The starting design is a 125-residue nanobody modelled against an immunity protein from Enterobacterales.

Target sequence: MINFKEMIERESVENILLYLAPLRSFPDIDNMFVRYKFEIIEKGLLYPAYANLLKGGMFIEDEKGHTRKGPNWKEPEFVTKKKYGIE

Starting nanobody: DVQLVESGGGSVQAGGSLRLSCAASGKISNINLMGWFRQAPGKEREGVAAGVRGSDITYYADSVKGRFTVSLDNAENTVYLQMNSLKPEDTALYYCAAMEIVRIPGYGYRSRFYWGQGTQVTVSS

This is the structural model for those sequences.
Amino acid sequence: MINFKEMIERESVENILLYLAPLRSFPDIDNMFVRYKFEIIEKGLLYPAYANLLKGGMFIEDEKGHTRKGPNWKEPEFVTKKKYGIE
Amino acid sequence: DVQLVESGGGSVQAGGSLRLSCAASGKISNINLMGWFRQAPGKEREGVAAGVRGSDITYYADSVKGRFTVSLDNAENTVYLQMNSLKPEDTALYYCAAMEIVRIPGYGYRSRFYWGQGTQVTVSS
């Protein structure tokens, strides 16, 4: 059982996106930030972070516009360390 | 081309209540979130309360939890703020806000905020 509250409160926006963007829709990710860290939404920080990761090759978009791992994608450390109940 | 029309501000004594409303019109299909921000003189604008359209997800600033309630009426595309147990520190210009999420192929997504003109809330001690 994943503790999304602690994850979103403690991890960088970029690292959260590296984990969640291949797995969840953007409305779902946006809603998690509304619930757990509204300042990211208020300051408009979520989508510029995604755009930078996409430009940097960490993500690619498939033919339907869904986010996939790109050639430069790397697993964030909190996932590797199985923090917040991951795995 | 989203227009926000606010109402409900005014003056009230401490402990009183006010209800703000804000109707959205125009190209509202991509609006994900509606809510309220406020700015007191000499302070930065801060988020007060917000709701996600089509869900029960809400945000409240710590300073208003238990006193303020945000609600959305999807049929009228209207967001409300019920403000109870008002304090002098709630005195501010209150802005209605709406956020859309727009997909830009090859760039990802962008958020865009739309703002109302603001309505003054004044709470006297």
């Amino acid at each position: 059982m994943i503790n999304f509250k602690e994850m979103i409160e403690r991890e960088s926006v970029e690292n959260i996106l590296l984990y969640l963007a291949p797995l969840r829709s953007f409305p779902d990710i946006d809603n998690m930030f509304v619930r757990y860290k509204f300042e990211i939404i208020e300051k408009g920080l979520l989508y510029p972070a995604y755009a930078n990761l996409l430009k940097g090759g960490m993500f690619i978009e498939d033919e339907k516009g869904h986010t996939r791992k790109g050639p430069n994608w790397k697993e964030p450390e909190f996932v590797t360390k199985k923090k917040y109940g991951i795995e | 081309d989203v227009q926000l029309v606010e109402s409900g501000g005014g003056s009230v004594q401490a402990g009183g209540s006010l209800r703000l409303s804000c109707a959205a019109s125009g190209k509202i299909s991509n609006i994900n979130l509606m809510g309220w921000f406020r700015q007191a003189p000499g302070k930065e604008r801060e988020g007060v309360a917000a709701g996600v359209r089509g869900s029960d997800i809400t945000y409240y600033a710590d300073s208003v939890k238990g006193r303020f309630t945000v609600s959305l009426d999807n049929a009228e595309n209207t967001v409300y703020l019920q403000m109870n147990s008002l304090k002098p520190e709630d005195t501010a210009l209150y802005y209605c806000a709406a956020m859309e999420i727009v997909r830009i192929p090859g760039y990802g997504y962008r958020s865009r905020f739309y703002w109302g003109q603001g309505t003054q809330v004044t709470v006297s001690s």

The nanobody sits on a mostly helical face of the target. Its Leu33, Phe37, Ala50 and Tyr59 surround target Phe38, while Val52 and Ile57 cover target Asn31 and Val34. In CDR3, Ile101, Tyr109 and Ser111 gather around target Tyr47, and Arg103 forms a salt bridge with target Glu61.

All structures and binding effects here are computed, not measured. Numbering is sequential along each chain rather than by an antibody scheme. Each variant mutates the baseline, the best design so far, and is compared with it.

## Variant 1

D56F/Y59I/Y107R scores far below the starting design. In CDR2, Asp56 grazes target Arg35 and Tyr59 rests on target Phe38; in CDR3, Tyr107 lies against target Ala51. The variant replaces both tyrosine rings and adds net positive charge, but it cannot be placed reliably, so the cause is unclear.

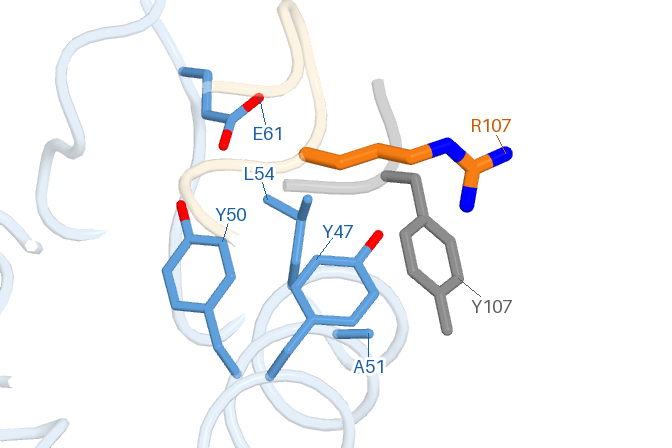
Y107R near target Tyr47, Tyr50, Ala51, Leu54 and Glu61, with the old side chain gray, the new one orange and target residues blue. Dashes in these pictures mark polar contacts in a single prediction; the discussion ignores those that don't recur across predictions.

## Variant 2

With I57L/Y59V, predicted binding is weaker. Leu57 keeps the isoleucine's contacts with target Asn31, Val34 and Arg35, and Val59 still reaches target Phe38. However, nanobody Phe37 loses target Phe38 and nanobody Val52 loses target Asn31, suggesting a looser fit around CDR2.

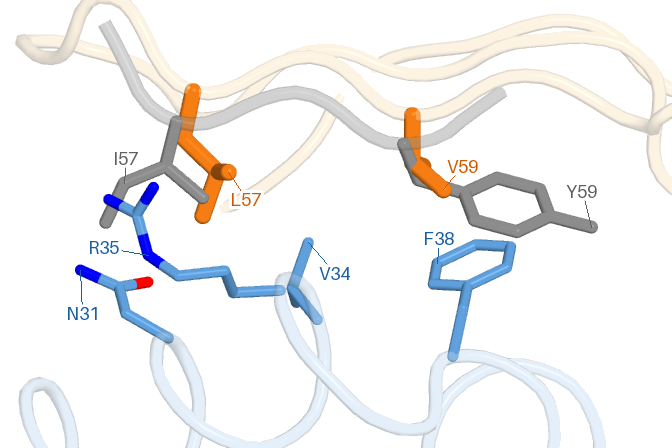
I57L/Y59V with target Asn31, Val34, Arg35 and Phe38.

## Variant 3

Y59R/Y109Q/F113N is expected to be a much weaker binder. Polar side chains replace Tyr59 at target Phe38, Tyr109 at target Phe26 and Tyr47, and Phe113 at the edge of target Ile41 and Glu42. No dependable pose emerges, plausibly because so much aromatic surface disappears at once.

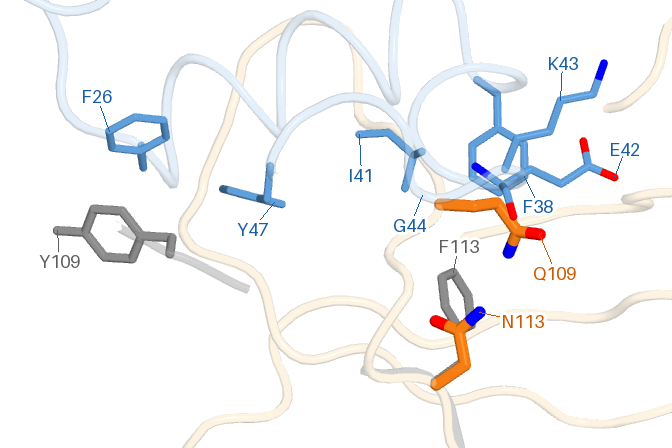
Y109Q/F113N laid onto the earlier design's pose, near target Phe26, Ile41, Glu42 and Tyr47.

## Variant 4

Y59R/Y107F/G108L also scores far below the baseline. Tyr59 again becomes a charged residue beside target Phe38, Tyr107 loses its hydroxyl, and leucine adds bulk where Gly108 skims target Tyr50, Leu54 and Glu61. With the pose uncertain, none of these can be singled out.

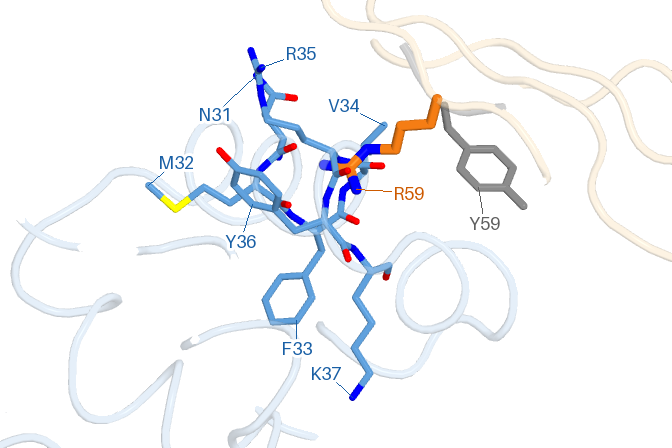
Y59R laid onto the earlier design's pose, beside the target stretch from Asn31 to Lys37.

## Variant 5

L33M/A50R/Y109S is predicted to diminish binding sharply, and the model finds no convincing placement. In the baseline, Leu33 in CDR1 touches target Val34 and Phe38, and little Ala50 in CDR2 also meets that phenylalanine. Arginine may be too large there, while Ser109 cannot offer a ring to target Phe26 and Tyr47.

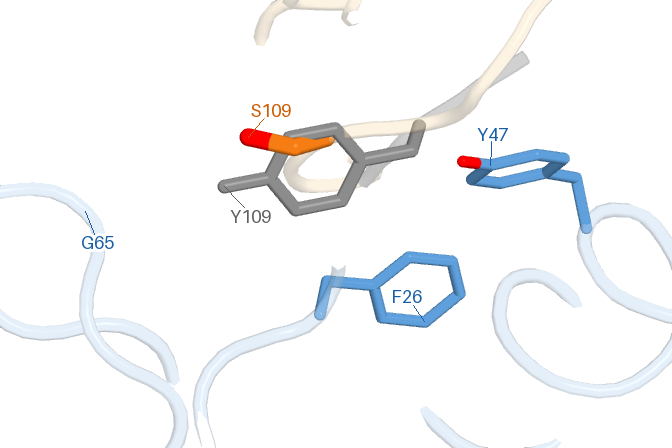
Y109S with target Phe26, Tyr47 and Gly65.

## Variant 6

Predicted binding is much weaker for L33Y/G108K. Both mutations add bulk, one against target Val34 and Phe38, the other near target Tyr50, Leu54 and Glu61. Crowding is a reasonable guess, but there is no trustworthy pose to check it against.

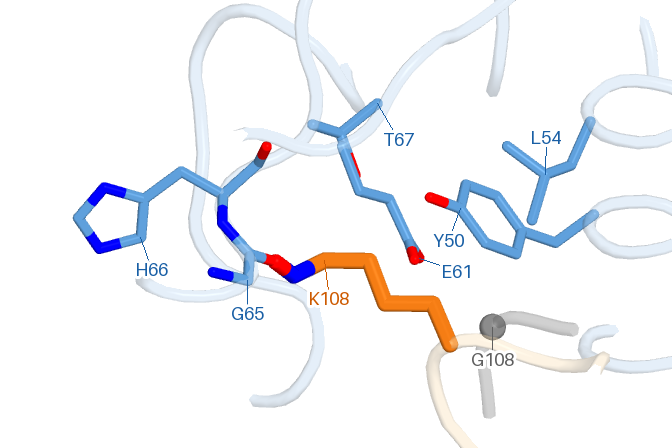
G108K near target Tyr50, Leu54, Glu61 and Gly65.

## Variant 7

Y59V alone scores below the baseline. Valine still touches target Phe38, so the difference probably lies in how well a short side chain covers that ring compared with tyrosine. This mutation could account for the decline in variant 2.

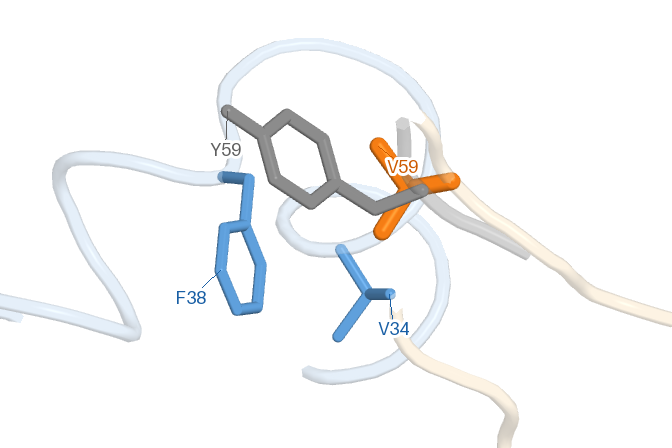
Y59V with target Val34 and Phe38.

## Variant 8

Y107I/R110Y leaves predicted binding about the same. Ile107 only brushes target Ala51 and Leu54, giving up the tyrosine's closer contact with the alanine. Position 110 stays at the fringe of target Tyr47 with either side chain. Both CDR3 positions seem tolerant.

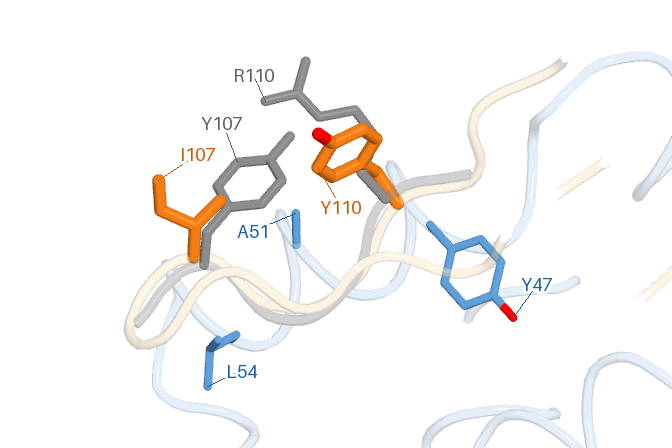
Y107I/R110Y with target Tyr47, Ala51 and Leu54.

## Variant 9

Y109W is predicted to boost binding. Tryptophan keeps the tyrosine's contacts with target Phe26 and Tyr47 and extends to target Pro27 and Tyr50. Its larger ring system probably covers this aromatic patch more fully. This variant becomes the baseline.

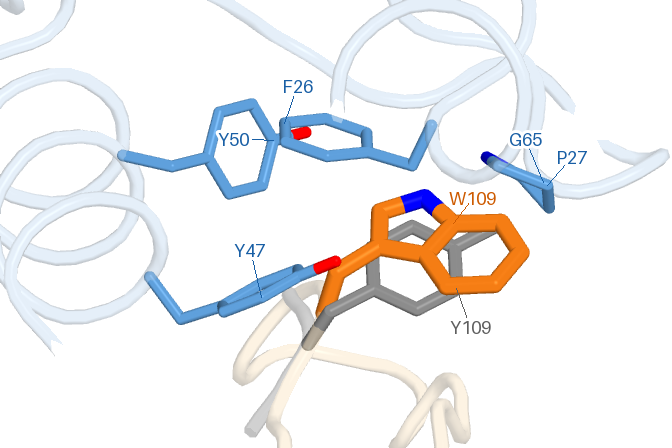
Y109W with target Phe26, Pro27, Tyr47 and Tyr50.

## Variant 10

V52L scores far below the new baseline. Leucine still meets target Asn31 and Val34, but nanobody Ile57 loses both, and nanobody Asn32 loses the hydrogen bond it makes to target Asn31 in this baseline. The longer side chain appears to push its neighbours off the helix.

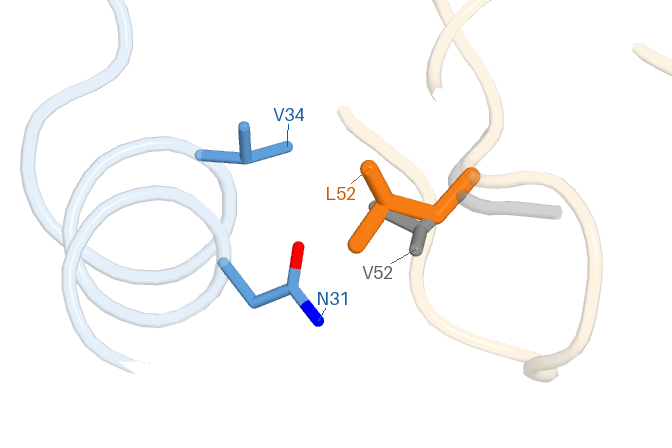
V52L with target Asn31 and Val34.

## Variant 11

R103G/P105T/Y107M is expected to be a far weaker binder. Gly103 gives up the salt bridge to target Glu61 and the hydrogen bond to the backbone of target Gly65, and nanobody Ile101 and Ser111 slip off target Tyr47. Met107 gains a backbone hydrogen bond to target Glu61, while position 105 stays out of steady contact. Losing the arginine is the likeliest cause, though removing proline could also loosen CDR3.

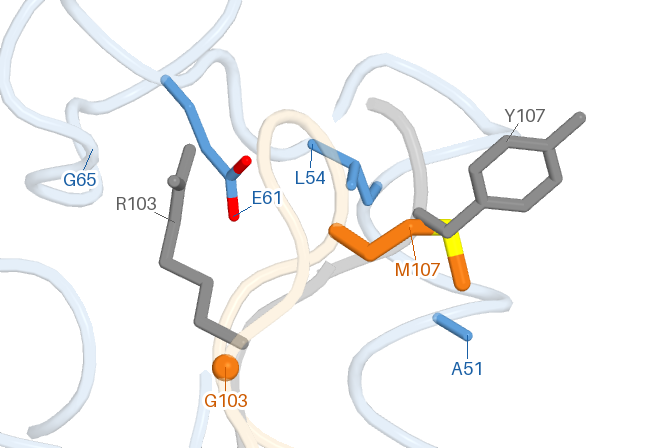
R103G/Y107M with target Ala51, Leu54, Glu61 and Gly65.

## Variant 12

Y107W/R110E scores level with the baseline. Trp107 makes only glancing contact with target Ala51 and Leu54, and Glu110 remains peripheral to target Tyr47. Accepting both a larger ring and a charge reversal suggests that these side chains contribute little.

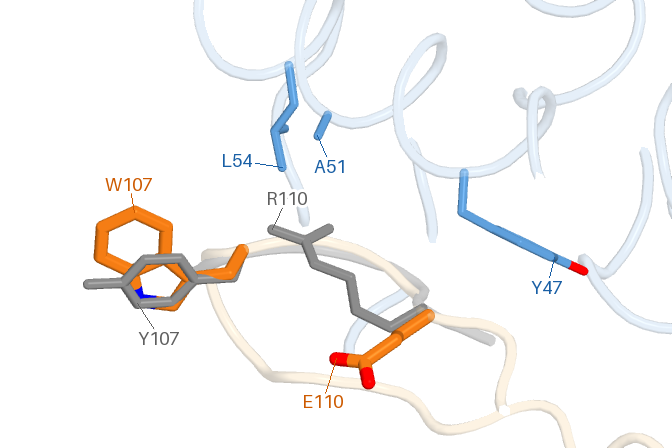
Y107W/R110E with target Tyr47, Ala51 and Leu54.

## Variant 13

For I57L alone, predicted binding is essentially unchanged. Leucine meets target Asn31, Val34 and Arg35 just as isoleucine does. Though tested on a later baseline, this supports Y59V as the costly half of variant 2.

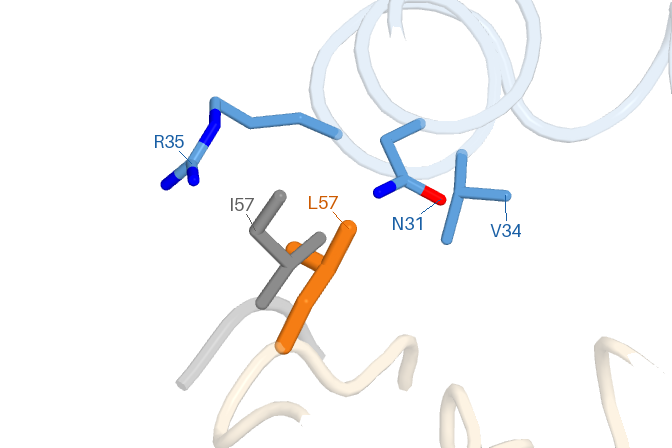
I57L with target Asn31, Val34 and Arg35.

## Variant 14

S111V scores about the same as the baseline. Valine keeps target Tyr47 and adds target Phe26, and nanobody Trp109 gains a backbone hydrogen bond to that tyrosine. Meanwhile, nanobody Ile101 trades target Tyr47 for Phe26. The contacts seem to be reshuffled without net benefit.

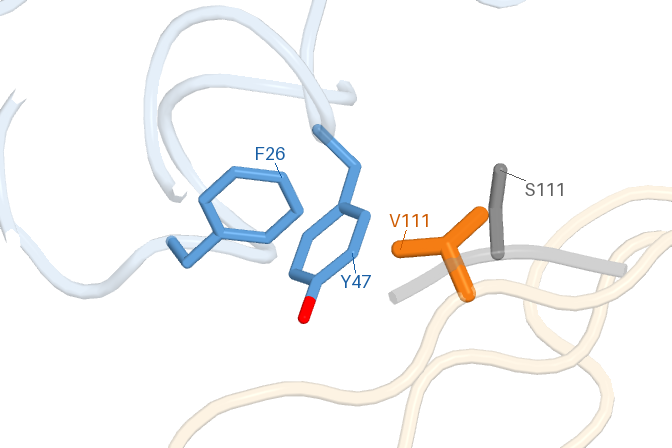
S111V with target Phe26 and Tyr47.

## Variant 15

N32L/G108S is predicted to diminish binding greatly. Leucine in CDR1 cannot make the asparagine's side-chain hydrogen bond to target Asn31, and serine adds a small side chain near target Tyr50, Leu54 and Glu61. The pose is too uncertain to separate their effects.

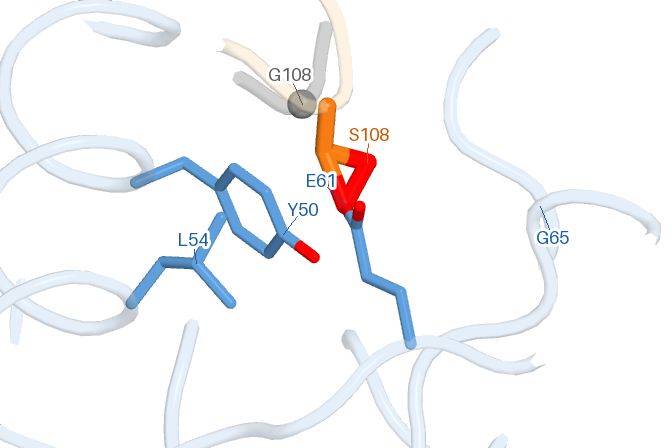
G108S with target Tyr50, Leu54, Glu61 and Gly65.

## Variant 16

G54Y/I101L is expected to bind about as well as the baseline. Position 54 in CDR2 makes no lasting target contact as glycine or tyrosine. Leu101 keeps target Asp30 and exchanges target Tyr47 for Pro27, apparently an even trade.

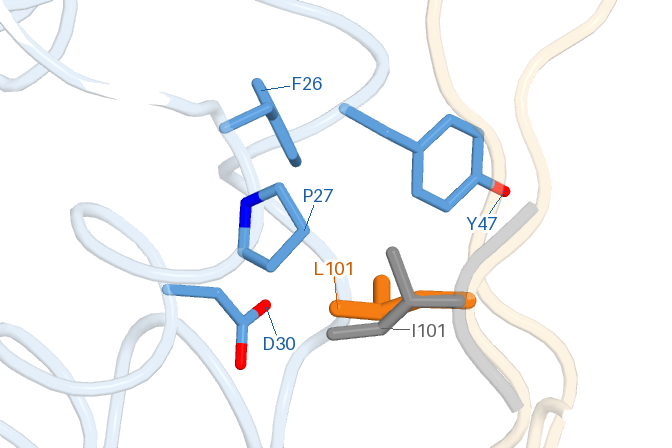
I101L with target Phe26, Pro27, Asp30 and Tyr47.

## Variant 17

Predicted binding is weaker with V52S/I101L/P105K. Ser52 hydrogen-bonds to target Asn31 but abandons target Val34, and nanobody Asn32 loses its own bond to that asparagine. Leu101 holds only target Pro27, and Lys105 finds no steady partner. Since I101L is tolerated in variant 16, the loss of valine's nonpolar contact is a plausible cause, though P105K may contribute.

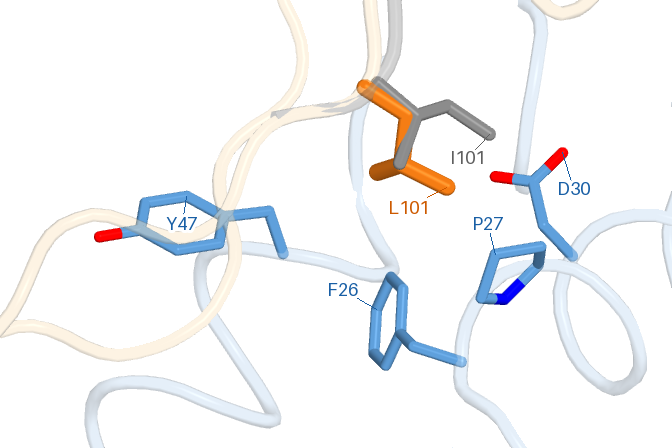
I101L with target Phe26, Pro27, Asp30 and Tyr47.

## Variant 18

G108S/F113W scores above the baseline. Two marginal CDR3 contacts become closer: Ser108 settles against target Tyr50, and Trp113 against target Ile41. Either or both may supply the gain, and both are carried forward. Serine's acceptance here also points to N32L as the problem in variant 15.

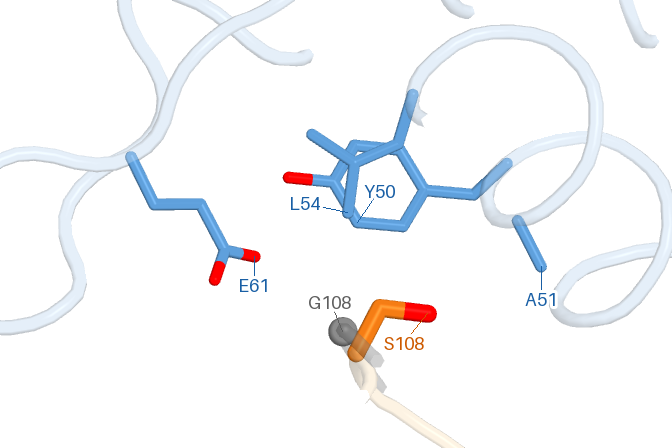
G108S with target Tyr50, Ala51, Leu54 and Glu61.

## Variant 19

I57V/M99R/W109F is expected to be a stronger binder. Arg99 in CDR3 keeps the methionine's contact with target Ile41 and adds a salt bridge to target Asp30. Val57 retains target Asn31, Val34 and Arg35, while Phe109 holds target Phe26 and Tyr47 but releases Tyr50.

Elsewhere, nanobody Arg103 gains a hydrogen bond to the target Gly65 backbone, the Gly106 backbone bonds to target Glu61, and Tyr107 meets target Ala51. Nanobody Asn32 and Gly47 lose their hydrogen bonds to target Asn31 and Glu42, and Ile101 leaves target Pro27. The new salt bridge is an appealing explanation, but it is not tested alone. All three mutations are kept.

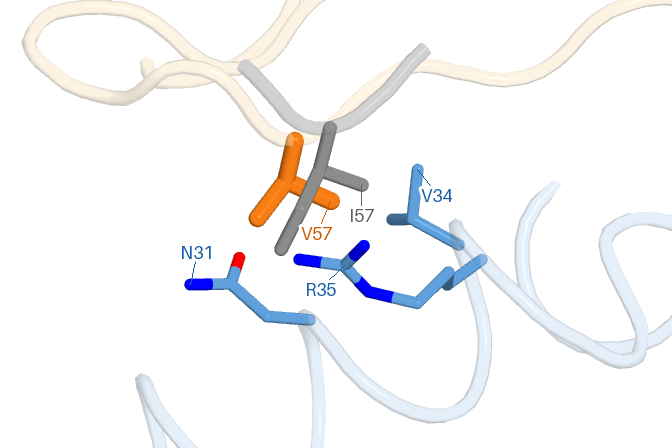
I57V with target Asn31, Val34 and Arg35.

## The resulting design

Variant 19 is the best overall. It differs from the start by I57V/M99R/G108S/Y109F/F113W and scores far above it, with a confidently predicted interface.

Final nanobody: DVQLVESGGGSVQAGGSLRLSCAASGKISNINLMGWFRQAPGKEREGVAAGVRGSDVTYYADSVKGRFTVSLDNAENTVYLQMNSLKPEDTALYYCAAREIVRIPGYSFRSRWYWGQGTQVTVSS

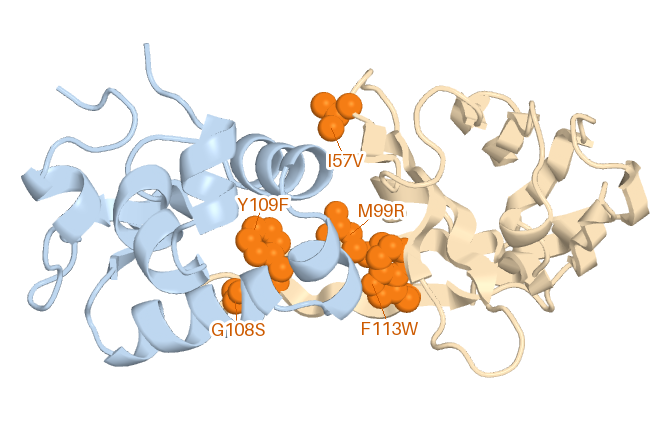
The final complex, with the target pale blue, the nanobody pale orange and the side chains that differ from the start as orange spheres.

## What the predictions favor

Around target Val34 and Phe38, the predictions favor a close nonpolar fit from nanobody Leu33, Phe37, Ala50, Val52 and Tyr59. Keep the ring at 59 and the compact valine at 52, since Y59V and V52L each weaken predicted binding alone. Position 57 accepts isoleucine, leucine or valine.

Target Phe26 and Tyr47 suit an aromatic residue at nanobody position 109: tryptophan improves on tyrosine, and phenylalanine serves in the best combination. That design also has Trp113 against target Ile41 and a small Ser108 hydrogen-bonding to the target Tyr47 backbone. Positive charge appears most useful where it has an acidic partner, with nanobody Arg99 at target Asp30 and Arg103 at target Glu61.

Nanobody positions 54, 107 and 110 tolerate changes but show no gain from them. The changes to avoid, on evidence from combined mutations only, are polar replacements at 59 or 109, added bulk at 33 or 50, large side chains at 108, leucine at 32 and removal of Arg103.